Shaping a nanobody against a YbaB/EbfC family protein

The target is a YbaB/EbfC family nucleoid-associated protein from Actinophytocola: MTTGDYTIDSAIARLDALAESVDREARALTGQLAGINQEAAQQKFTAGSPNSSVTATVTGAGKLVGITISGVDRRRPRTEQLSADLTATILAARSKASAAVGERLKKVVPGFFEN

The starting binder is a nanobody: QVQLVETGGGLVQAGGSLRLSCVASGGSSIIIVMGWFRQAPGKERDFVAGIWWINGITYYQDSVKGRFTISRDNAKNTVYLQMNSLKPEDTAVYYCKAFLDDSGGTSESYDVWGRGTLVTVSS

Predicted complex (target, then binder):
Amino acid sequence: MTTGDYTIDSAIARLDALAESVDREARALTGQLAGINQEAAQQKFTAGSPNSSVTATVTGAGKLVGITISGVDRRRPRTEQLSADLTATILAARSKASAAVGERLKKVVPGFFEN
Amino acid sequence: QVQLVETGGGLVQAGGSLRLSCVASGGSSIIIVMGWFRQAPGKERDFVAGIWWINGITYYQDSVKGRFTISRDNAKNTVYLQMNSLKPEDTAVYYCKAFLDDSGGTSESYDVWGRGTLVTVSS
């Protein structure tokens, strides 16, 4: 009849399985994708309006981290145009970020987008 | 094993709109990317739109940009395709596709396809 030795061998087997599970998760496809996404959160992407009066900077995750506004004539402000330029510029920066991160993601699963 | 079930297809007049849904159910696999393909009669199946599950980044075939919008509901394991300004050329069977990673977390990834839902756009 096995007793403490049998129980200890079972516990060692469970610990070995846990260690292998941790290693698999660290190298798993999901881990690769999470790594790309986390690195993207540290990257910056900048877009400017056509006249360069507005620039917007976002992270690879789309988080707005900076705006510059220059060349605005304070004597004749154009609030509606500035608002439109800000919106378009932020969306442009986010589009640039999404495209760059998206290309990295596609390399992990290249066959999905083919028929 | 995960299964995909599409709904929302039908007959619509040109210029109209339809919204397709695809529910992923069964199994414990992790969704990596989901999307839509379509196959018109006599043609190869073509990519339409896709969405990455981790961050919601989307990708579109050029011919549908601005007219179609892919979205997801993570809680329901569901992807949607909102199709606006439909044209007769959009007539096809629309297939949902998912790329999944087995819950074991190794290189046991796989594709799965839905059965398809017919979209007919009349002139």

The site spans two largely helical stretches of the target, one bearing Leu29, Leu33 and Asn37, the other running from Ser98 through Phe112 and Phe113 to Asn115. The nanobody meets them with its three CDR loops and part of its framework. Numbering is sequential along each chain and follows no antibody scheme.

Every structure and outcome here is computed, with no assay behind it. Each mutant carries swaps in the best nanobody so far, called the incumbent.

Is the mutant with Met34 to Leu, Lys97 to Arg, Asp101 to Gln and Gly104 to Ser a stronger or weaker binder than the starting design?

Prediction: Neither, about on par. In CDR3, Arg97 keeps lysine's hydrogen bond to the backbone of target Phe112, while Gln101 loses the bond to target Thr30. Position 34 still only grazes the target, and 104 stays clear.

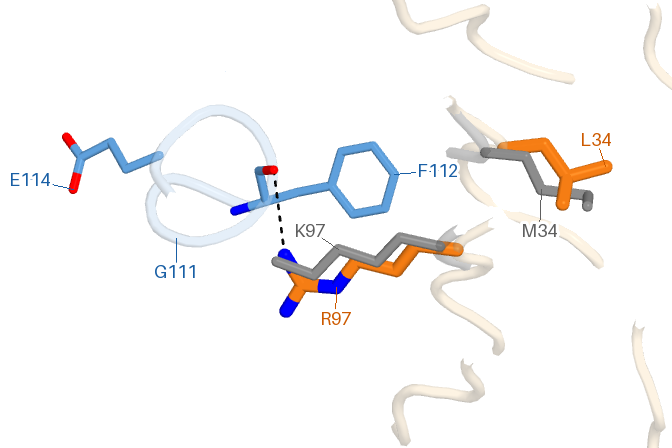
Lys97 to Arg and Met34 to Leu near target Gly111, Phe112 and Glu114, with old side chains gray, new ones orange and target residues blue. The close-ups each come from a single predicted structure, whose polar contacts are dashed; the description keeps to bonds found in a majority of the models.

Does Ser109 to Asp, in CDR3, make a poorer binder?

Prediction: Yes, a far poorer one is expected. The serine brushes target Leu29, whereas the mutant cannot be placed reliably. A negative charge may be unwelcome beside that hydrophobic side chain.

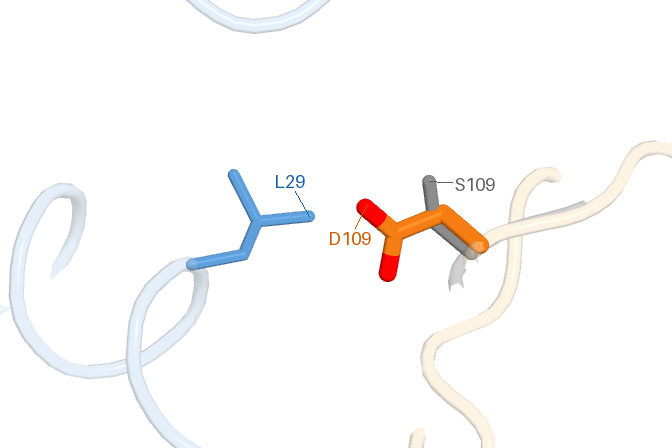
Ser109 to Asp beside target Leu29.

How does Gly35 to Arg, in CDR1, fare against the incumbent?

Prediction: It fares much worse. The glycine lightly touches target Phe112, and with arginine no dependable complex emerges. There is probably too little room for a long, charged side chain.

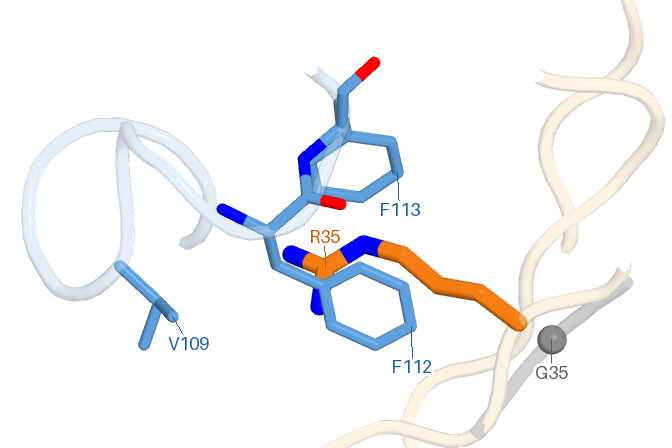
Gly35 to Arg, overlaid on the incumbent's pose, near target Val109, Phe112 and Phe113.

What does Tyr59 to Phe, in CDR2, do to binding?

Prediction: Modelled binding is essentially unchanged. The ring still rests on target Phe113 and now reaches Phe112, while contacts elsewhere come and go. The tyrosine hydroxyl appears dispensable.

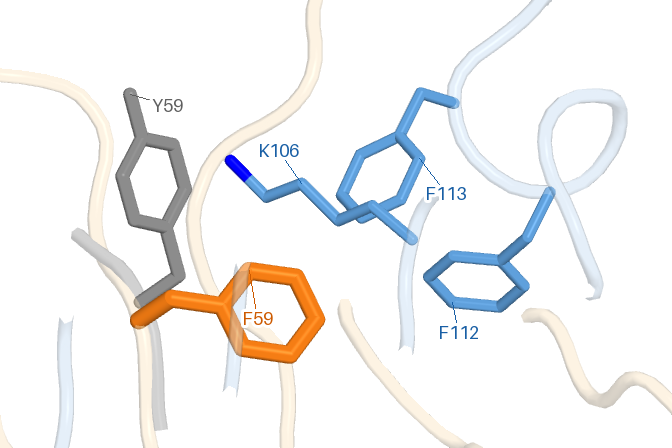
Tyr59 to Phe with target Lys106, Phe112 and Phe113.

Do Ile54 to Val, Ile57 to Gly, Tyr59 to Val and Ser109 to Lys undermine what the incumbent does well?

Prediction: Yes, they undermine it. In CDR2, Ile54 lies against target Leu33, Ala34 and Asn37, and Ile57 against target Ser98 and Val101; their smaller replacements hardly reach the surface. Val59 gains contacts and Lys109 settles on target Leu29, but the lost hydrophobic packing plausibly outweighs this.

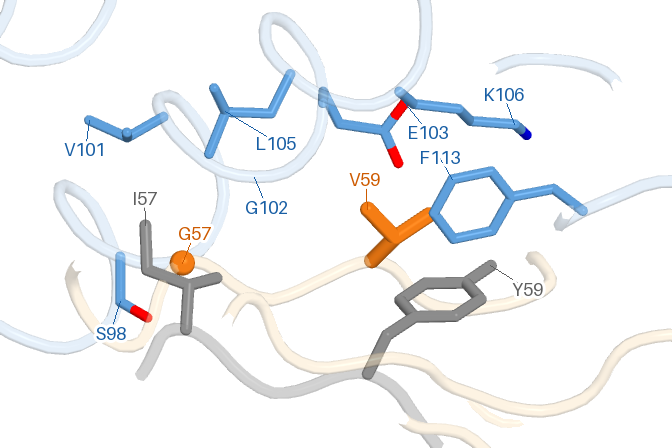
Tyr59 to Val and Ile57 to Gly near target Ser98, Val101, Gly102, Lys106 and Phe113.

Would Asp101 to Pro make binding weaker, or stronger?

Prediction: Probably neither; the two are computed to be roughly equal. This CDR3 position trades its hydrogen bond to target Thr30 for contact with target Ala26, suggesting that the bond is replaceable.

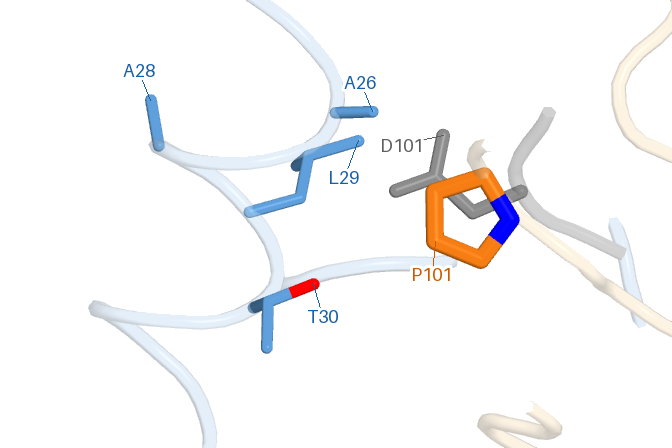
Asp101 to Pro near target Ala26, Ala28, Leu29 and Thr30.

Is the mutant with Val33 to Ile, Trp52 to Ser, Tyr59 to Phe and Gly105 to Thr a stronger or weaker binder?

Prediction: Much weaker, as modelled, with no trustworthy placement. In the incumbent, Trp52 of CDR2 spreads across target Leu105, Lys106, Val109 and Phe113, a surface serine could not cover. That loss is the likeliest cause, though the swap is not tested alone.

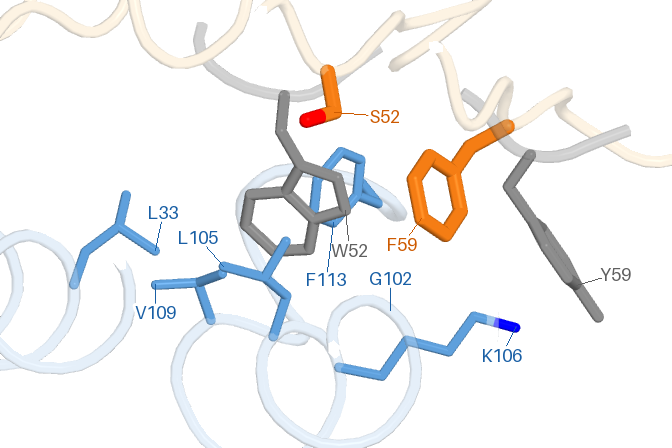
Tyr59 to Phe and Trp52 to Ser near target Leu105, Lys106, Val109 and Phe113.

Does Gly105 to Leu, in CDR3, give a poorer binder?

Prediction: No, an equivalent one is expected. Neither residue holds a lasting contact with the target, so the added hydrophobic side chain seems to have nothing to cover.

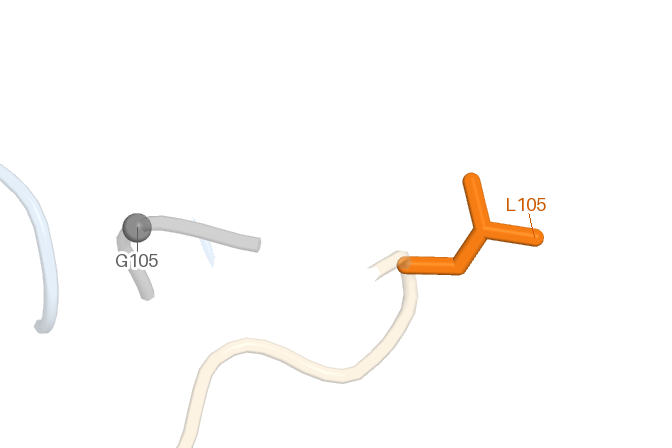
Gly105 to Leu, with the incumbent overlaid on the mutant's pose and no target residue close enough to draw.

How does Tyr59 to Pro fare against the incumbent?

Prediction: It fares better, and becomes the incumbent. Proline sits against target Phe113 just as tyrosine does, so the contacts do not explain the gain. Its ring restricts the backbone and may steady this end of CDR2.

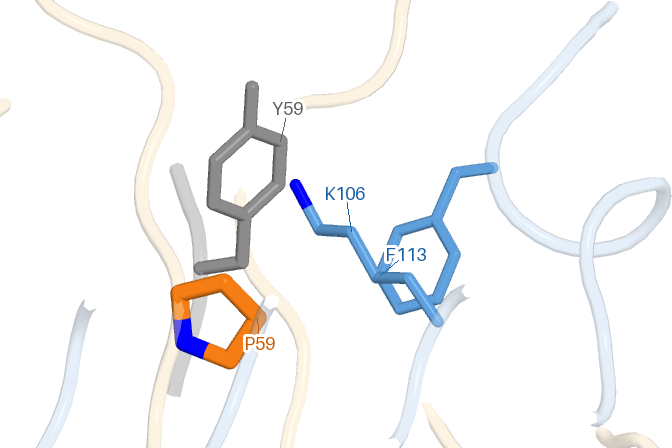
Tyr59 to Pro beside target Lys106 and Phe113.

What happens to binding with Ile32 to Phe, Phe99 to Trp, Thr106 to Ser and Ser107 to Asp?

Prediction: Computed binding is severely impaired, and the complex is left uncertain. In the incumbent, Ile32 of CDR1 and Phe99 of CDR3 both press on target Leu29, while positions 106 and 107 stay clear. Enlarging both packed residues may overcrowd the patch, although the new charge could also contribute.

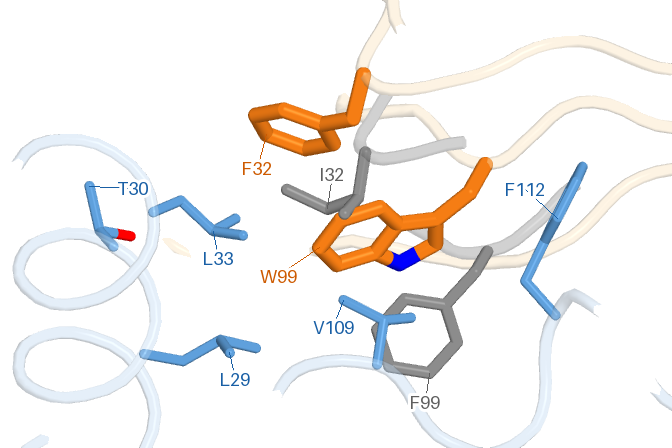
Phe99 to Trp and Ile32 to Phe near target Leu29, Leu33, Val109 and Phe112.

Do Val33 to Ile, Phe99 to Leu, Ser103 to Gly and Ser107 to Tyr undermine what the incumbent does well?

Prediction: No, they build on it, and this mutant takes over, with Pro59 retained. In CDR1, Ile33 keeps valine's contact with target Phe112 and adds Phe113. Leu99 stays on target Val109 and Phe112 but leaves Leu29, and position 103 remains uninvolved. Where serine has no stable partner, Tyr107 lies across target Arg24, Glu25 and Ala28, and the binder's Gly105 backbone now hydrogen bonds to that arginine. A closer fit and a wider footprint could both help, but no single swap can be credited.

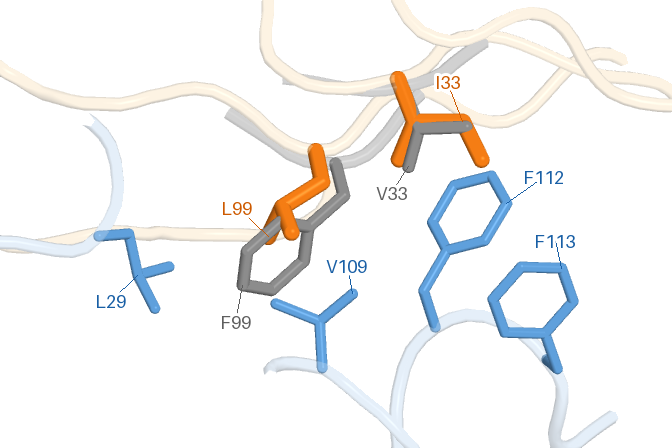
Phe99 to Leu and Val33 to Ile near target Leu29, Val109, Phe112 and Phe113.

Would Ile57 to Val make binding weaker, or stronger?

Prediction: Weaker binding is expected. Isoleucine fits against Ser98 and Val101 on the target helix, which valine, one carbon smaller, only skims. Reach seems to matter here, consistent with the earlier mutant carrying glycine.

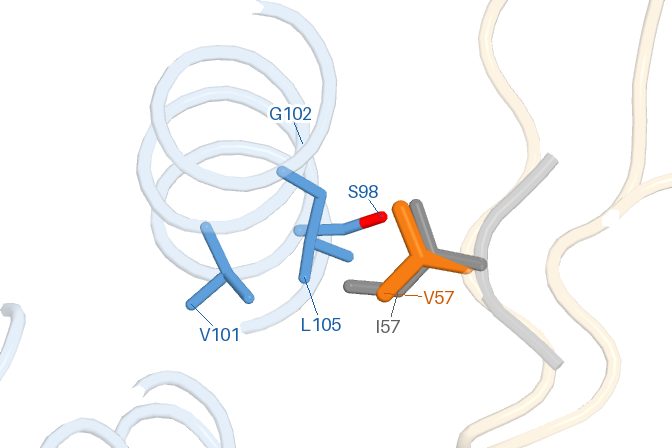
Ile57 to Val near target Ser98, Val101, Gly102 and Leu105.

Is the Gly105 to Ala mutant a stronger or weaker binder than the incumbent?

Prediction: Neither; it is modelled as about level. The backbone hydrogen bond to target Arg24 disappears, so that bond probably contributes little.

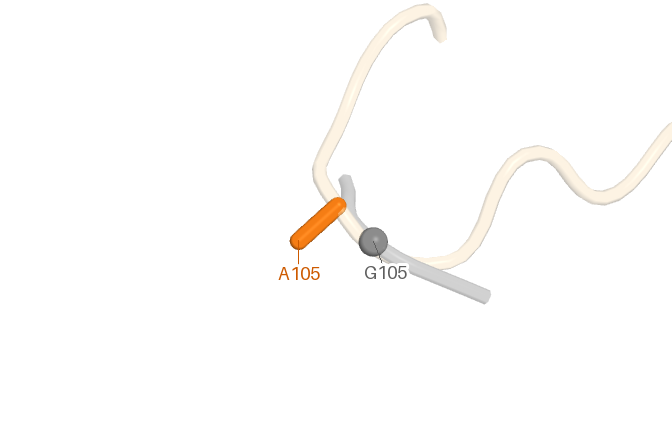
Gly105 to Ala, with no target residue near enough to show.

Does Asp101 to Glu make a poorer binder?

Prediction: No, it is computed to be equivalent. The longer side chain keeps the hydrogen bond to target Thr30 and adds bonds to the target backbone at Leu29 and Thr30. These may merely repay the cost of taking a flexible, charged group out of water.

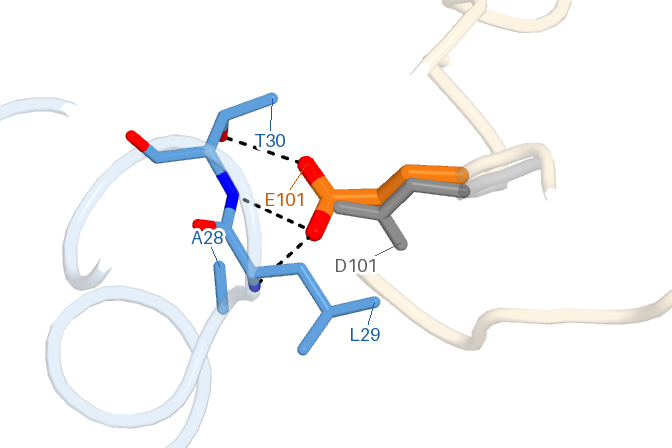
Asp101 to Glu with target Ala28, Leu29 and Thr30.

How does the mutant with Ile54 to Asn, Asn55 to Ser, Tyr107 to Leu and Ser109 to Pro fare?

Prediction: It fares far worse. Polar Asn54 gives up isoleucine's packing on target Leu33, Ala34 and Asn37, and the shorter Ser55 loses the hydrogen bond to target Asn37. Leu107 keeps target Arg24 and Glu25 but loses Ala28, while Pro109 stays on target Leu29. The loosened CDR2 is a plausible cause, though the effects cannot be separated.

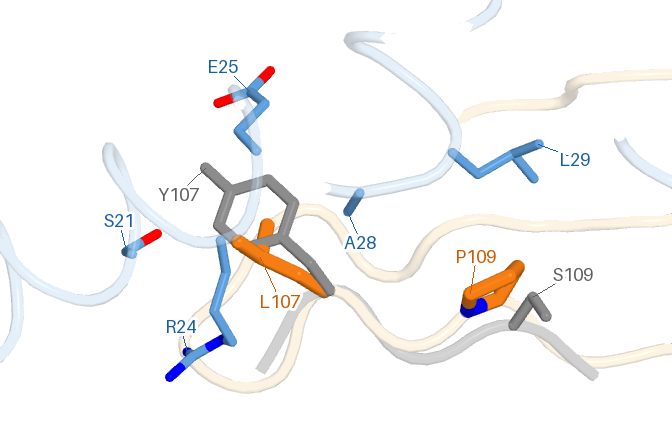
Tyr107 to Leu and Ser109 to Pro near target Arg24, Glu25, Ala28 and Leu29.

What do Trp52 to Phe, Asn55 to Val, Leu99 to Phe and Tyr107 to Ser do to binding?

Prediction: Modelled binding is greatly impaired, with no convincing arrangement of the pair. Phe99 and Ser107 restore residues that allow a defined complex in the starting design, which casts suspicion on CDR2. Phe52 offers less surface than tryptophan, and the Val55 side chain cannot hydrogen bond to target Asn37.

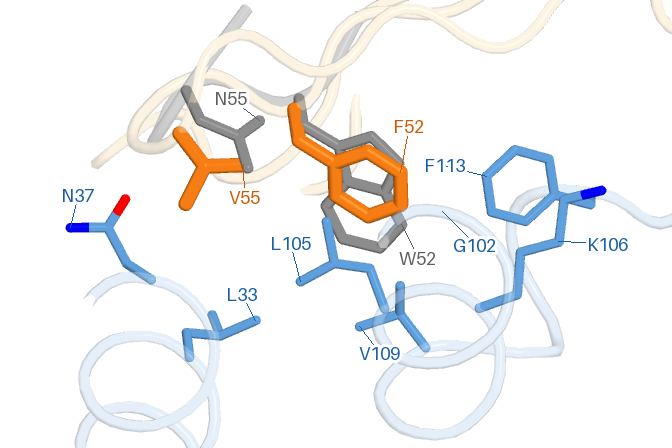
Trp52 to Phe and Asn55 to Val near target Leu33, Asn37, Leu105, Val109 and Phe113.

Does Ile33 to Tyr undermine what the incumbent does well?

Prediction: Yes, badly. Isoleucine nestles against target Phe112 and Phe113, whereas the mutant finds no reliable fit. Since valine also fits here, the space probably suits a modest aliphatic side chain better than a bulky ring with a polar tip.

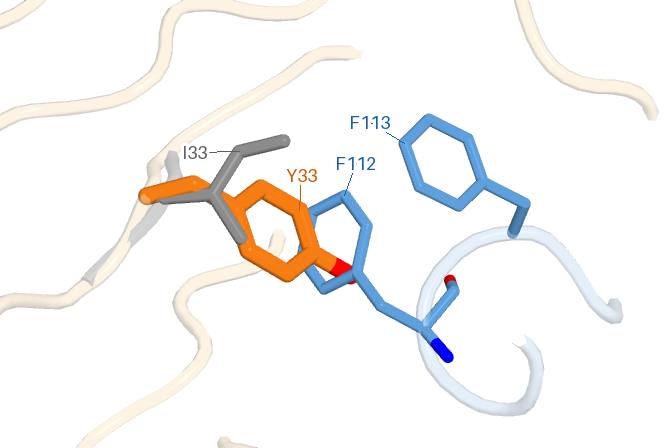
Ile33 to Tyr, overlaid on the incumbent's pose, beside target Phe112 and Phe113.

The best design overall combines Tyr59 to Pro with Val33 to Ile, Phe99 to Leu, Ser103 to Gly and Ser107 to Tyr. It is predicted to bind far better than the starting nanobody, through a confidently modelled interface.

Its sequence is: QVQLVETGGGLVQAGGSLRLSCVASGGSSIIIIMGWFRQAPGKERDFVAGIWWINGITPYQDSVKGRFTISRDNAKNTVYLQMNSLKPEDTAVYYCKALLDDGGGTYESYDVWGRGTLVTVSS

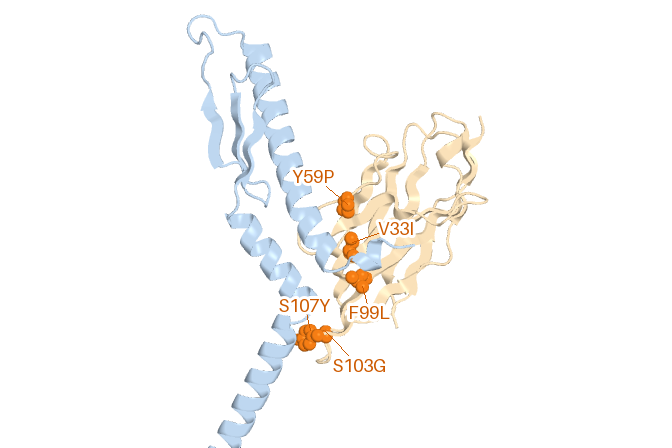
The whole final complex, with the target pale blue, the binder pale orange and side chains that differ from the start as orange spheres.

The predictions favor a binder that surrounds target Phe112 and Phe113 with well-fitted hydrophobic groups: medium aliphatic side chains at 33 and 99, the broad ring of Trp52, and framework Phe37 and Phe47. Proline is preferred at 59, and either lysine or arginine at 97 can bond to the target backbone. Along the target helices, they favor isoleucine at 57 and, on the evidence of combined swaps only, Ile54, a hydrogen-bonding Asn55 and an aromatic Tyr107.

Binder positions 101 and 105 tolerate variety, and hydrogen bonds gained or lost there make little predicted difference. The predictions argue against trimming the CDR2 side chains at 52, 54, 55 and 57, placing tyrosine at 33, arginine at 35 or aspartate at 109, and, less certainly, enlarging 32 and 99 together.